Interviewer: The target is a Sel1 repeat family protein from Frankia canadensis: MGDTDAMANLGLLLSTQWDPPDLAGARHWYERAADDGGHTGAMTNLGNLLADRWDPPDLPGARHWYERAAAVGDTDAMANLGLLLSTQWDPPDLAGARHWYERAAAVGDTDATANLGDRPRTT

The starting binder is a nanobody, numbered sequentially along its chain: DVQLVESGGGLVQAGGSLRVSCAASGRTSSIHATGWFRQAPGKEREFVAAIKTIGGSTYYADSVKGRFTISRDSAKNTVYLQMNSLKPEDTAVYYCAAQRYLYGDLLYIEALYDYWGQGTQVTVSS

Predicted structure:
């Protein structure tokens, strides 16, 4: 387990299994995993923490971390960003939400059912 | 809001098969993963299987891998759990659950599920 994986796992432990949850501690360790190591899963989980668990929610912060994870191809972050923009943003950004849901669907649409995953790239 | 309703439970002999269903209604566009958990008498609820709405990735507990298959019918907003080669230790109440926000491959963590059904009983006799 790498150092950034351990940091991300500690963030998850503190936010989901600790009683009561230590959300500030979880945020700290997710931020270190994301900042120190570019840990994509930690970025997505940090977005979730800020949007759905933080009081009051930090929606600009959540959007920031989802966008970073989505930029490197994290389809979970794309879907979560779609949900954030359509249901929590004020006013809702429906065009943005559609964009991210379409990106997530495009990545997941055909790769599991077809022999197209190794399609040659053009140079 | 979202409601989840399980159906298809019942009594089946060991070695038999059963399919349980989870029908979602309400704001179903907010559901990004659906999972099955089960609770046997006197035991903690445990993860069984899950499926992501987008892309259809599936996840299984080791104890059911190869015997159970999870699938989704998007037109019906329904997730199925096909249970084959059933054993008496599969006897439990089976609960459907759904996540709004996705946490990568962490579909086995019960605390991350926002919506829960009331459960359906599956009984496997020897």
């Amino acid at each position: 387990m790498g150092d950034t994986d351990a940091m991300a796992n500690l963030g998850l432990l503190l936010s989901t299994q600790w009683d009561p949850p230590d959300l500030a501690g979880a945020r700290h360790w997710y931020e270190r995993a994301a900042d120190d190591g570019g840990h994509t899963g930690a970025m997505t989980n940090l977005g979730n923490l800020l949007a759905d668990r933080w009081d009051p929610p930090d929606l600009p912060g959540a959007r920031h971390w989802y966008e970073r994870a989505a930029a490197v191809g994290d389809t979970d972050a794309m879907a979560n960003l779609g949900l954030l923009l359509s249901t929590q943003w004020d006013p809702p950004d429906l065009a943005g939400a559609r964009h991210w849901y379409e990106r997530a669907a495009a990545v997941g649409d055909t790769d599991a059912t077809a022999n197209l995953g190794d399609r040659p790239r053009t140079t | 809001d979202v409601q989840l309703v399980e159906s298809g439970g019942g009594l089946v002999q060991a070695g038999g098969s059963l399919r349980v269903s989870c029908a979602a209604s309400g704001r179903t566009s907010s559901i990004h993963a659906t999972g099955w958990f089960r609770q046997a008498p006197g035991k903690e609820r445990e993860f069984v299987a899950a499926i992501k709405t987008i892309g259809g990735s599936t996840y299984y507990a080791d104890s059911v891998k190869g015997r159970f298959t999870i699938s989704r019918d998007s037109a019906k907003n329904t997730v199925y759990l096909q249970m084959n080669s059933l054993k008496p230790e599969d006897t439990a109440v089976y609960y459907c659950a759904a996540q709004r926000y996705l946490y990568g491959d962490l579909l086995y963590i019960e605390a991350l599920y926002d919506y829960w059904g009331q459960g359906t009983q599956v009984t496997v006799s020897s």

Designer: Nothing here is measured in a lab; the structures and the effect of each change all come from computational prediction.

Interviewer: What happens with S29Y and H32F, both in the binder's CDR1?

Designer: Predicted affinity falls, so the starting design remains the reference. Y29 trades a faint contact with target Y101 for one with target R119. F32 still lies against target A79, L83 and Y101, but cannot make histidine's hydrogen bond to that tyrosine. The binder also moves, and either change could be responsible.

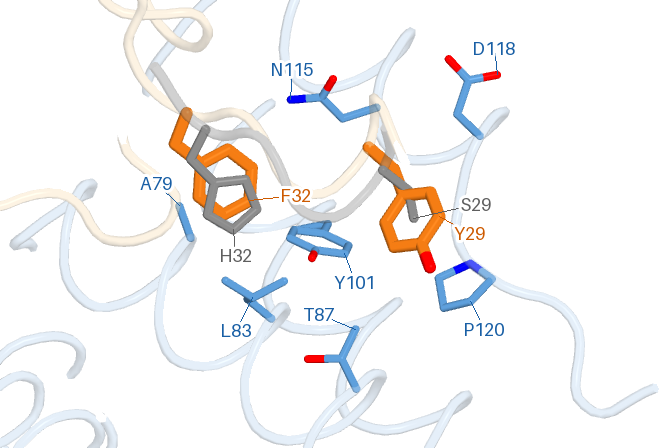
S29Y and H32F near target A79, L83 and Y101, with old side chains gray, new ones orange and target residues blue. Throughout, dashed lines are the polar contacts of just the one model drawn; the text follows the consensus of the predictions, so the two can differ.

Interviewer: And Y101N with Y103F, in CDR3?

Designer: This mutant also lowers predicted affinity. The binder's Y101 spans target N48, D52, Y66, N80 and L83 and hydrogen-bonds to Q88. The shorter asparagine keeps N48 and N80 and hydrogen-bonds to D52, but loses the rest. F103 keeps target N48 and loses N45. Shrinking the well-connected tyrosine is a plausible cost, though the pair cannot be separated.

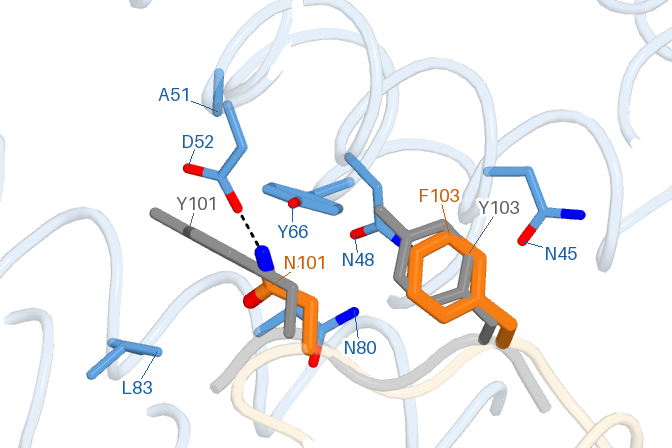
Y101N and Y103F with target N45, N48, D52, Y66, N80 and L83.

Interviewer: What about L102I, between those two positions?

Designer: Predicted affinity holds steady, and the reference stays. Like leucine, isoleucine rests against target D76 while its backbone hydrogen-bonds to target N48 and N80. Nearby contacts reshuffle, but a hydrocarbon side chain of equal size seems to serve as well.

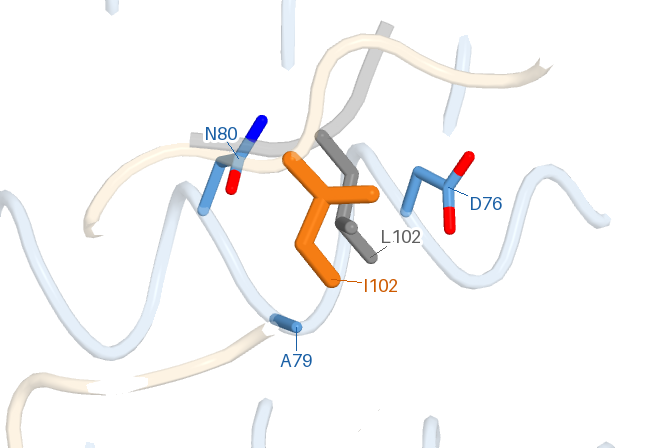
L102I beside target D76, A79 and N80.

Interviewer: And L102T?

Designer: Here predicted affinity falls. Threonine keeps the same contacts, but the binder settles differently and its H32 loses target A79 and Y101. A smaller, more polar side chain may seat the loop less well.

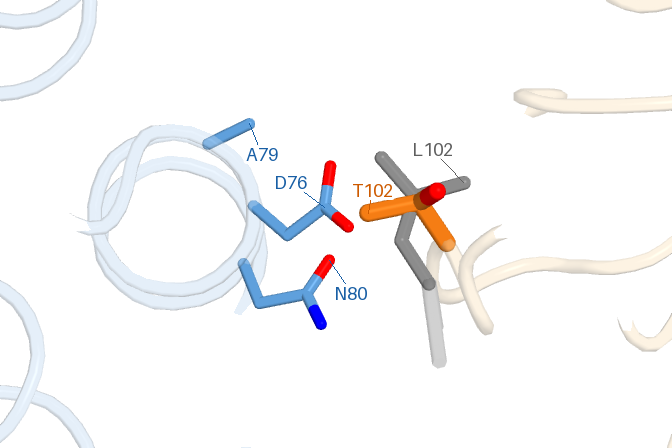
L102T with target D76, A79 and N80.

Interviewer: What does L107F do, further along CDR3?

Designer: Predicted affinity rises, making this mutant the reference. Neither leucine nor phenylalanine touches the target consistently, and the binder's H32 loses target A79 as the complex adjusts. The contacts don't explain the gain.

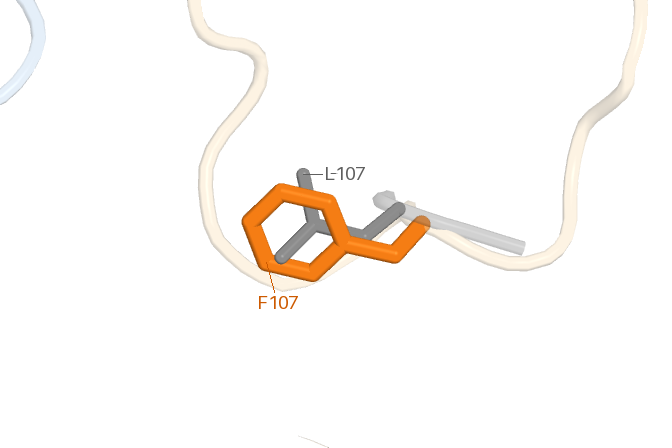
L107F, with no target residue close enough to draw.

Interviewer: On that reference, how does L102D fare?

Designer: Predicted affinity falls sharply, and the mutant's placement is too uncertain to describe its contacts. Leucine sits against target D76, so aspartate would probably bring two negative charges together in a partly buried spot.

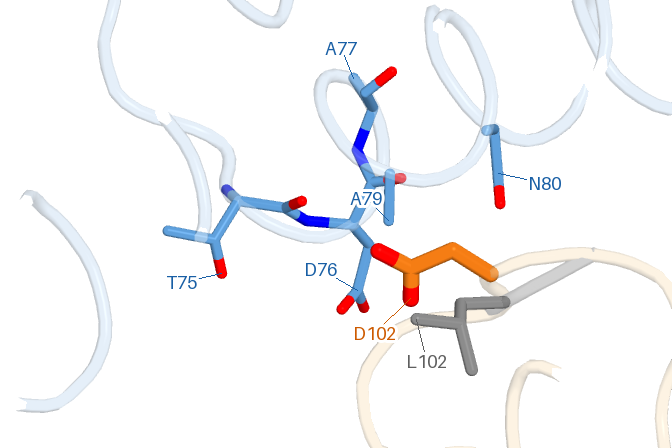
L102D laid onto the earlier design's pose, near target T75, D76 and N80.

Interviewer: What about I54R, in CDR2?

Designer: It brings a fall in predicted affinity. Isoleucine covers target Y101, A104 and A105, whereas arginine keeps only the tyrosine. That nonpolar patch probably suits a compact hydrophobic side chain better than a long, charged one.

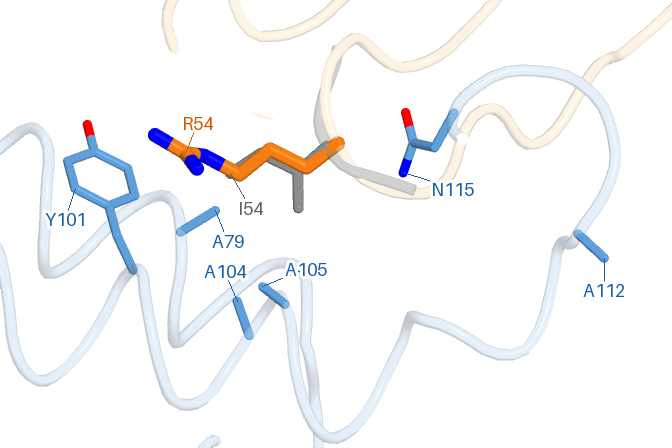
I54R near target Y101, A104 and A105.

Interviewer: And L106W, back in CDR3?

Designer: Predicted affinity rises, and this becomes the reference, retaining F107. Leucine touches only target L12, while tryptophan reaches N9 as well. The binder repositions, bringing its I109 against target T16. The broad ring seems to help by covering more of this helix.

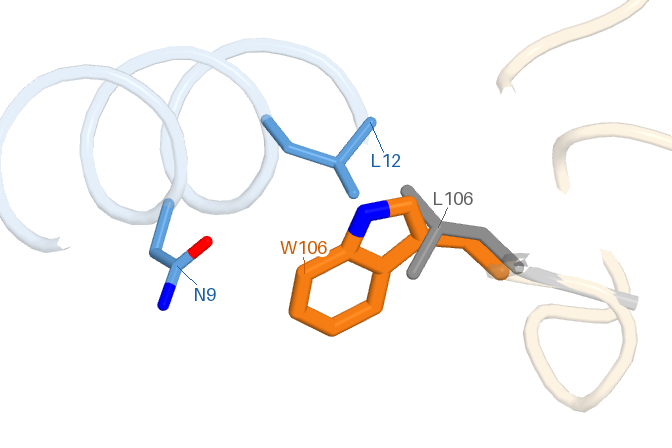
L106W beside target N9 and L12.

Interviewer: What comes of R100Y with L102F?

Designer: A steep fall in predicted affinity, with no reliable model of the complex. Tyrosine cannot replace the salt bridge from binder R100 to target D52, and phenylalanine may crowd the space beside target D76. Either or both could account for it.

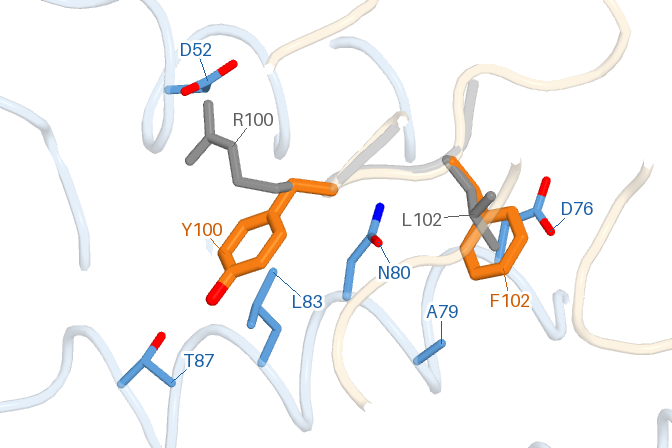
R100Y and L102F with target D52, D76, N80 and L83.

Interviewer: How about S30I and H32L, in CDR1?

Designer: Together they raise predicted affinity, and both enter the reference. Serine only grazes target L83, while isoleucine sits firmly against it. L32 keeps target A79 and L83 but gives up the contact and hydrogen bond with target Y101. Aliphatic side chains plausibly suit this hydrophobic patch. That hydrogen bond appears dispensable, so its loss need not explain the earlier mutant containing H32F.

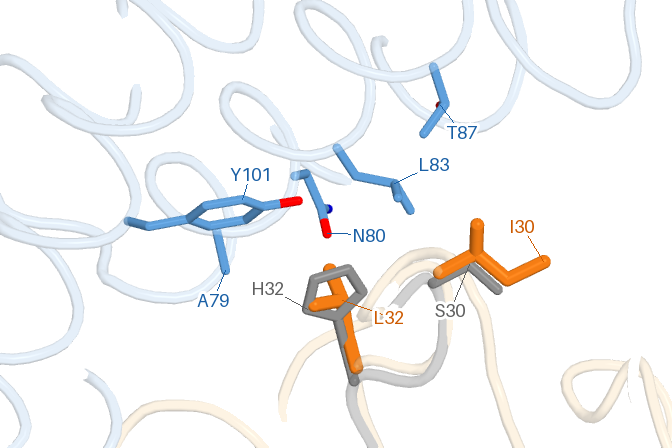
S30I and H32L near target A79, L83 and Y101.

Interviewer: And A111S, in CDR3?

Designer: Predicted affinity is essentially unchanged, so alanine stays. Its contact with target T16 gives way to a hydrogen bond from serine to that residue's backbone. The new bond may only repay the cost of taking the hydroxyl out of water.

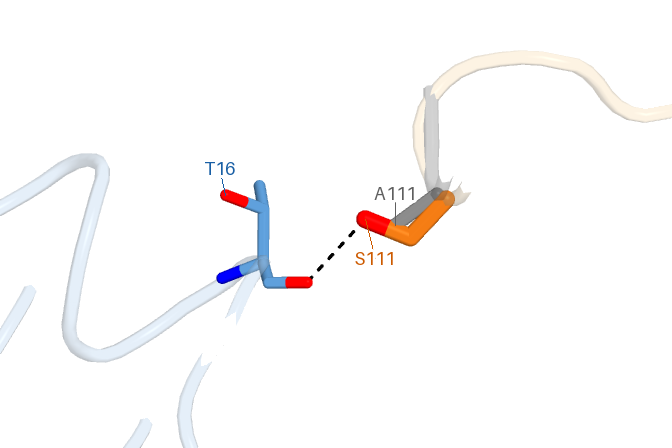
A111S beside target T16.

Interviewer: What if I30S restores the serine, alongside I109L in CDR3?

Designer: Predicted affinity stays level, and the reference keeps both isoleucines. S30 again only brushes target L83, and L109 holds target L12 but loses T16. This hints that L32 matters more than I30 in the earlier gain, but I109L could be masking a loss.

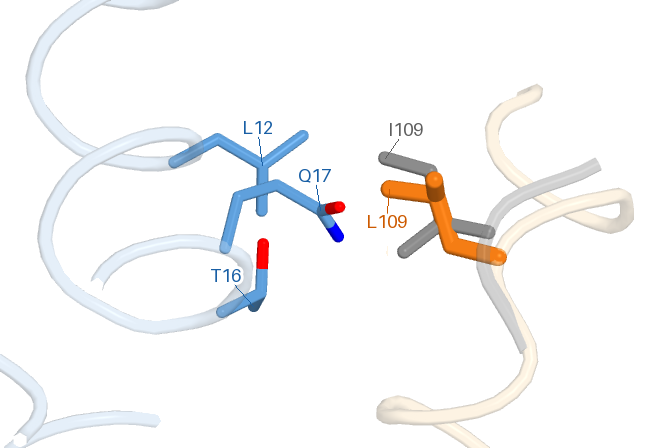
I109L near target L12, T16 and Q17.

Interviewer: What does L102G do?

Designer: Predicted affinity falls a long way. The backbone hydrogen bonds to target N48 and N80 survive, but no side chain remains to meet D76. The binder moves, its Y101 losing target Y66 and its W106 picking up target A8, Y30 and N45. Glycine probably leaves a gap and loosens the loop. Taken together, the changes here suggest a need for a medium-sized aliphatic side chain.

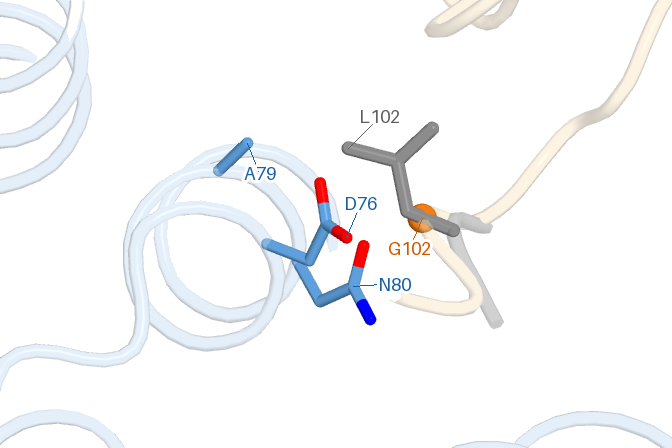
L102G with target D76, A79 and N80.

Interviewer: And G55E in CDR2 with G104L in CDR3?

Designer: The pair lowers predicted affinity. G55 only skims target G108, D109 and A112. Glutamate touches target T75 and G108 and hydrogen-bonds to T75, but brings its charge near target D76 and D111. L104 meets target G41 but loses glycine's backbone hydrogen bond to D76. Repulsion and the lost bond are both plausible causes.

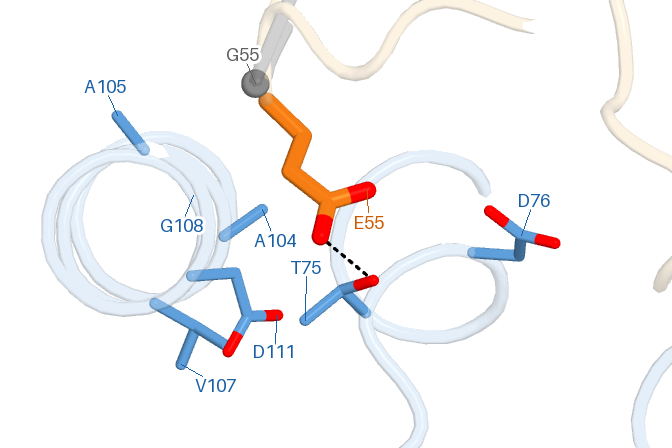
G55E near target T75, D76, G108 and D111.

Interviewer: What about S29K, in CDR1?

Designer: Predicted affinity hardly moves, and serine stays. Although the binder adjusts its position, lysine makes the same faint contacts with target L83 and Y101, and its charge finds no steady partner.

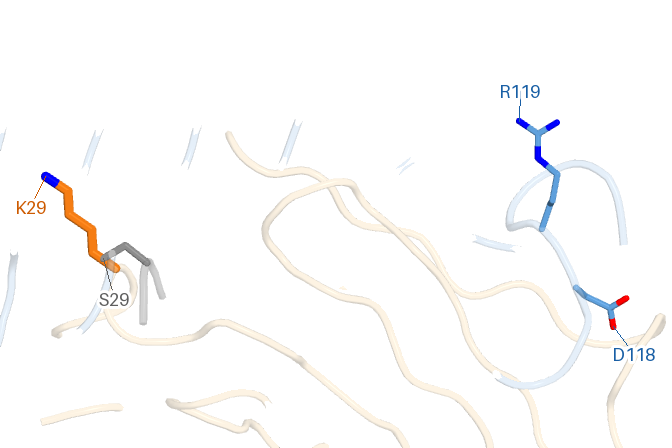
S29K near target D118 and R119.

Interviewer: And S29N?

Designer: Again, no real difference in predicted affinity. Asparagine brushes target L83 and T87 instead of L83 and Y101. This position seems peripheral enough to accept various polar side chains, and the reference stands.

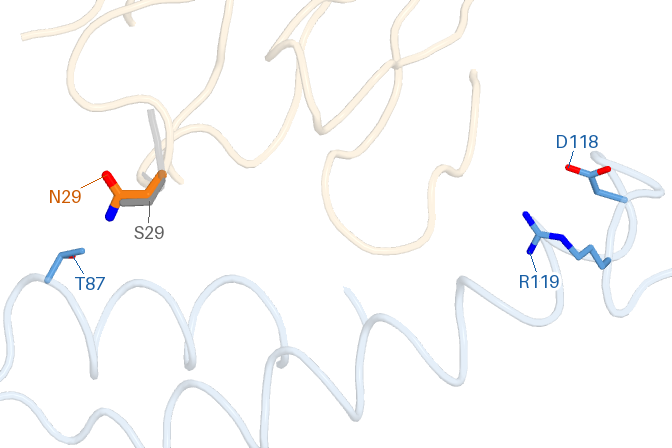
S29N near target T87, D118 and R119.

Interviewer: Which design comes out best overall?

Designer: The one carrying S30I, H32L, L106W and L107F. Its interface is confidently modelled and its predicted affinity is far above the start's, though whether it really binds is unknown.

Its sequence is: DVQLVESGGGLVQAGGSLRVSCAASGRTSIILATGWFRQAPGKEREFVAAIKTIGGSTYYADSVKGRFTISRDSAKNTVYLQMNSLKPEDTAVYYCAAQRYLYGDWFYIEALYDYWGQGTQVTVSS

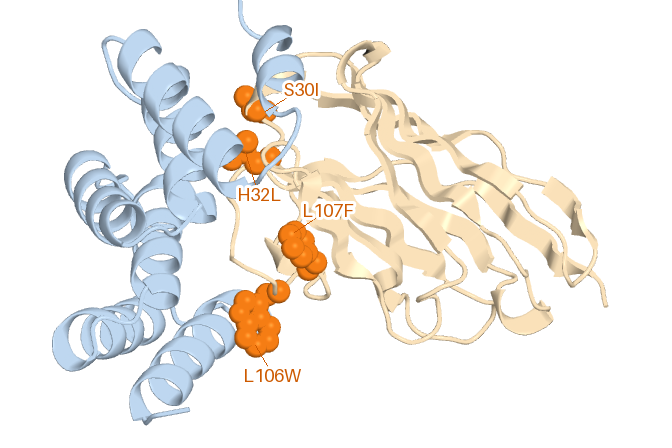
The whole final complex, with the target pale blue, the binder pale orange and side chains that differ from the start as orange spheres.

Interviewer: So what does this target want from a binder?

Designer: The predictions favor a CDR3 anchored around target N48, D52, D76 and N80. Binder position 102 is best as leucine or isoleucine, with its backbone bonded to the two asparagines. Around it, the best design keeps R100 paired with target D52, the wide-reaching Y101, Y103 against target N48, and G104 and CDR2's K52 engaging target D76. These are supported less directly, since they are changed only in pairs or, for K52, not at all.

Further out, the predictions favor hydrophobic coverage: binder W106 over target N9 and L12, I54 on target Y101, A104 and A105, and L32, with I30, by target A79 and L83. Binder F107 helps for reasons the contacts don't show, while positions 29 and 111 tolerate the polar alternatives tried.

They argue against small, polar or acidic residues at binder position 102 and arginine at 54. More tentatively, avoid extra bulk at 102 or 104, losing the arginine at 100 or the ring at 101, and adding negative charge near target D76 and D111.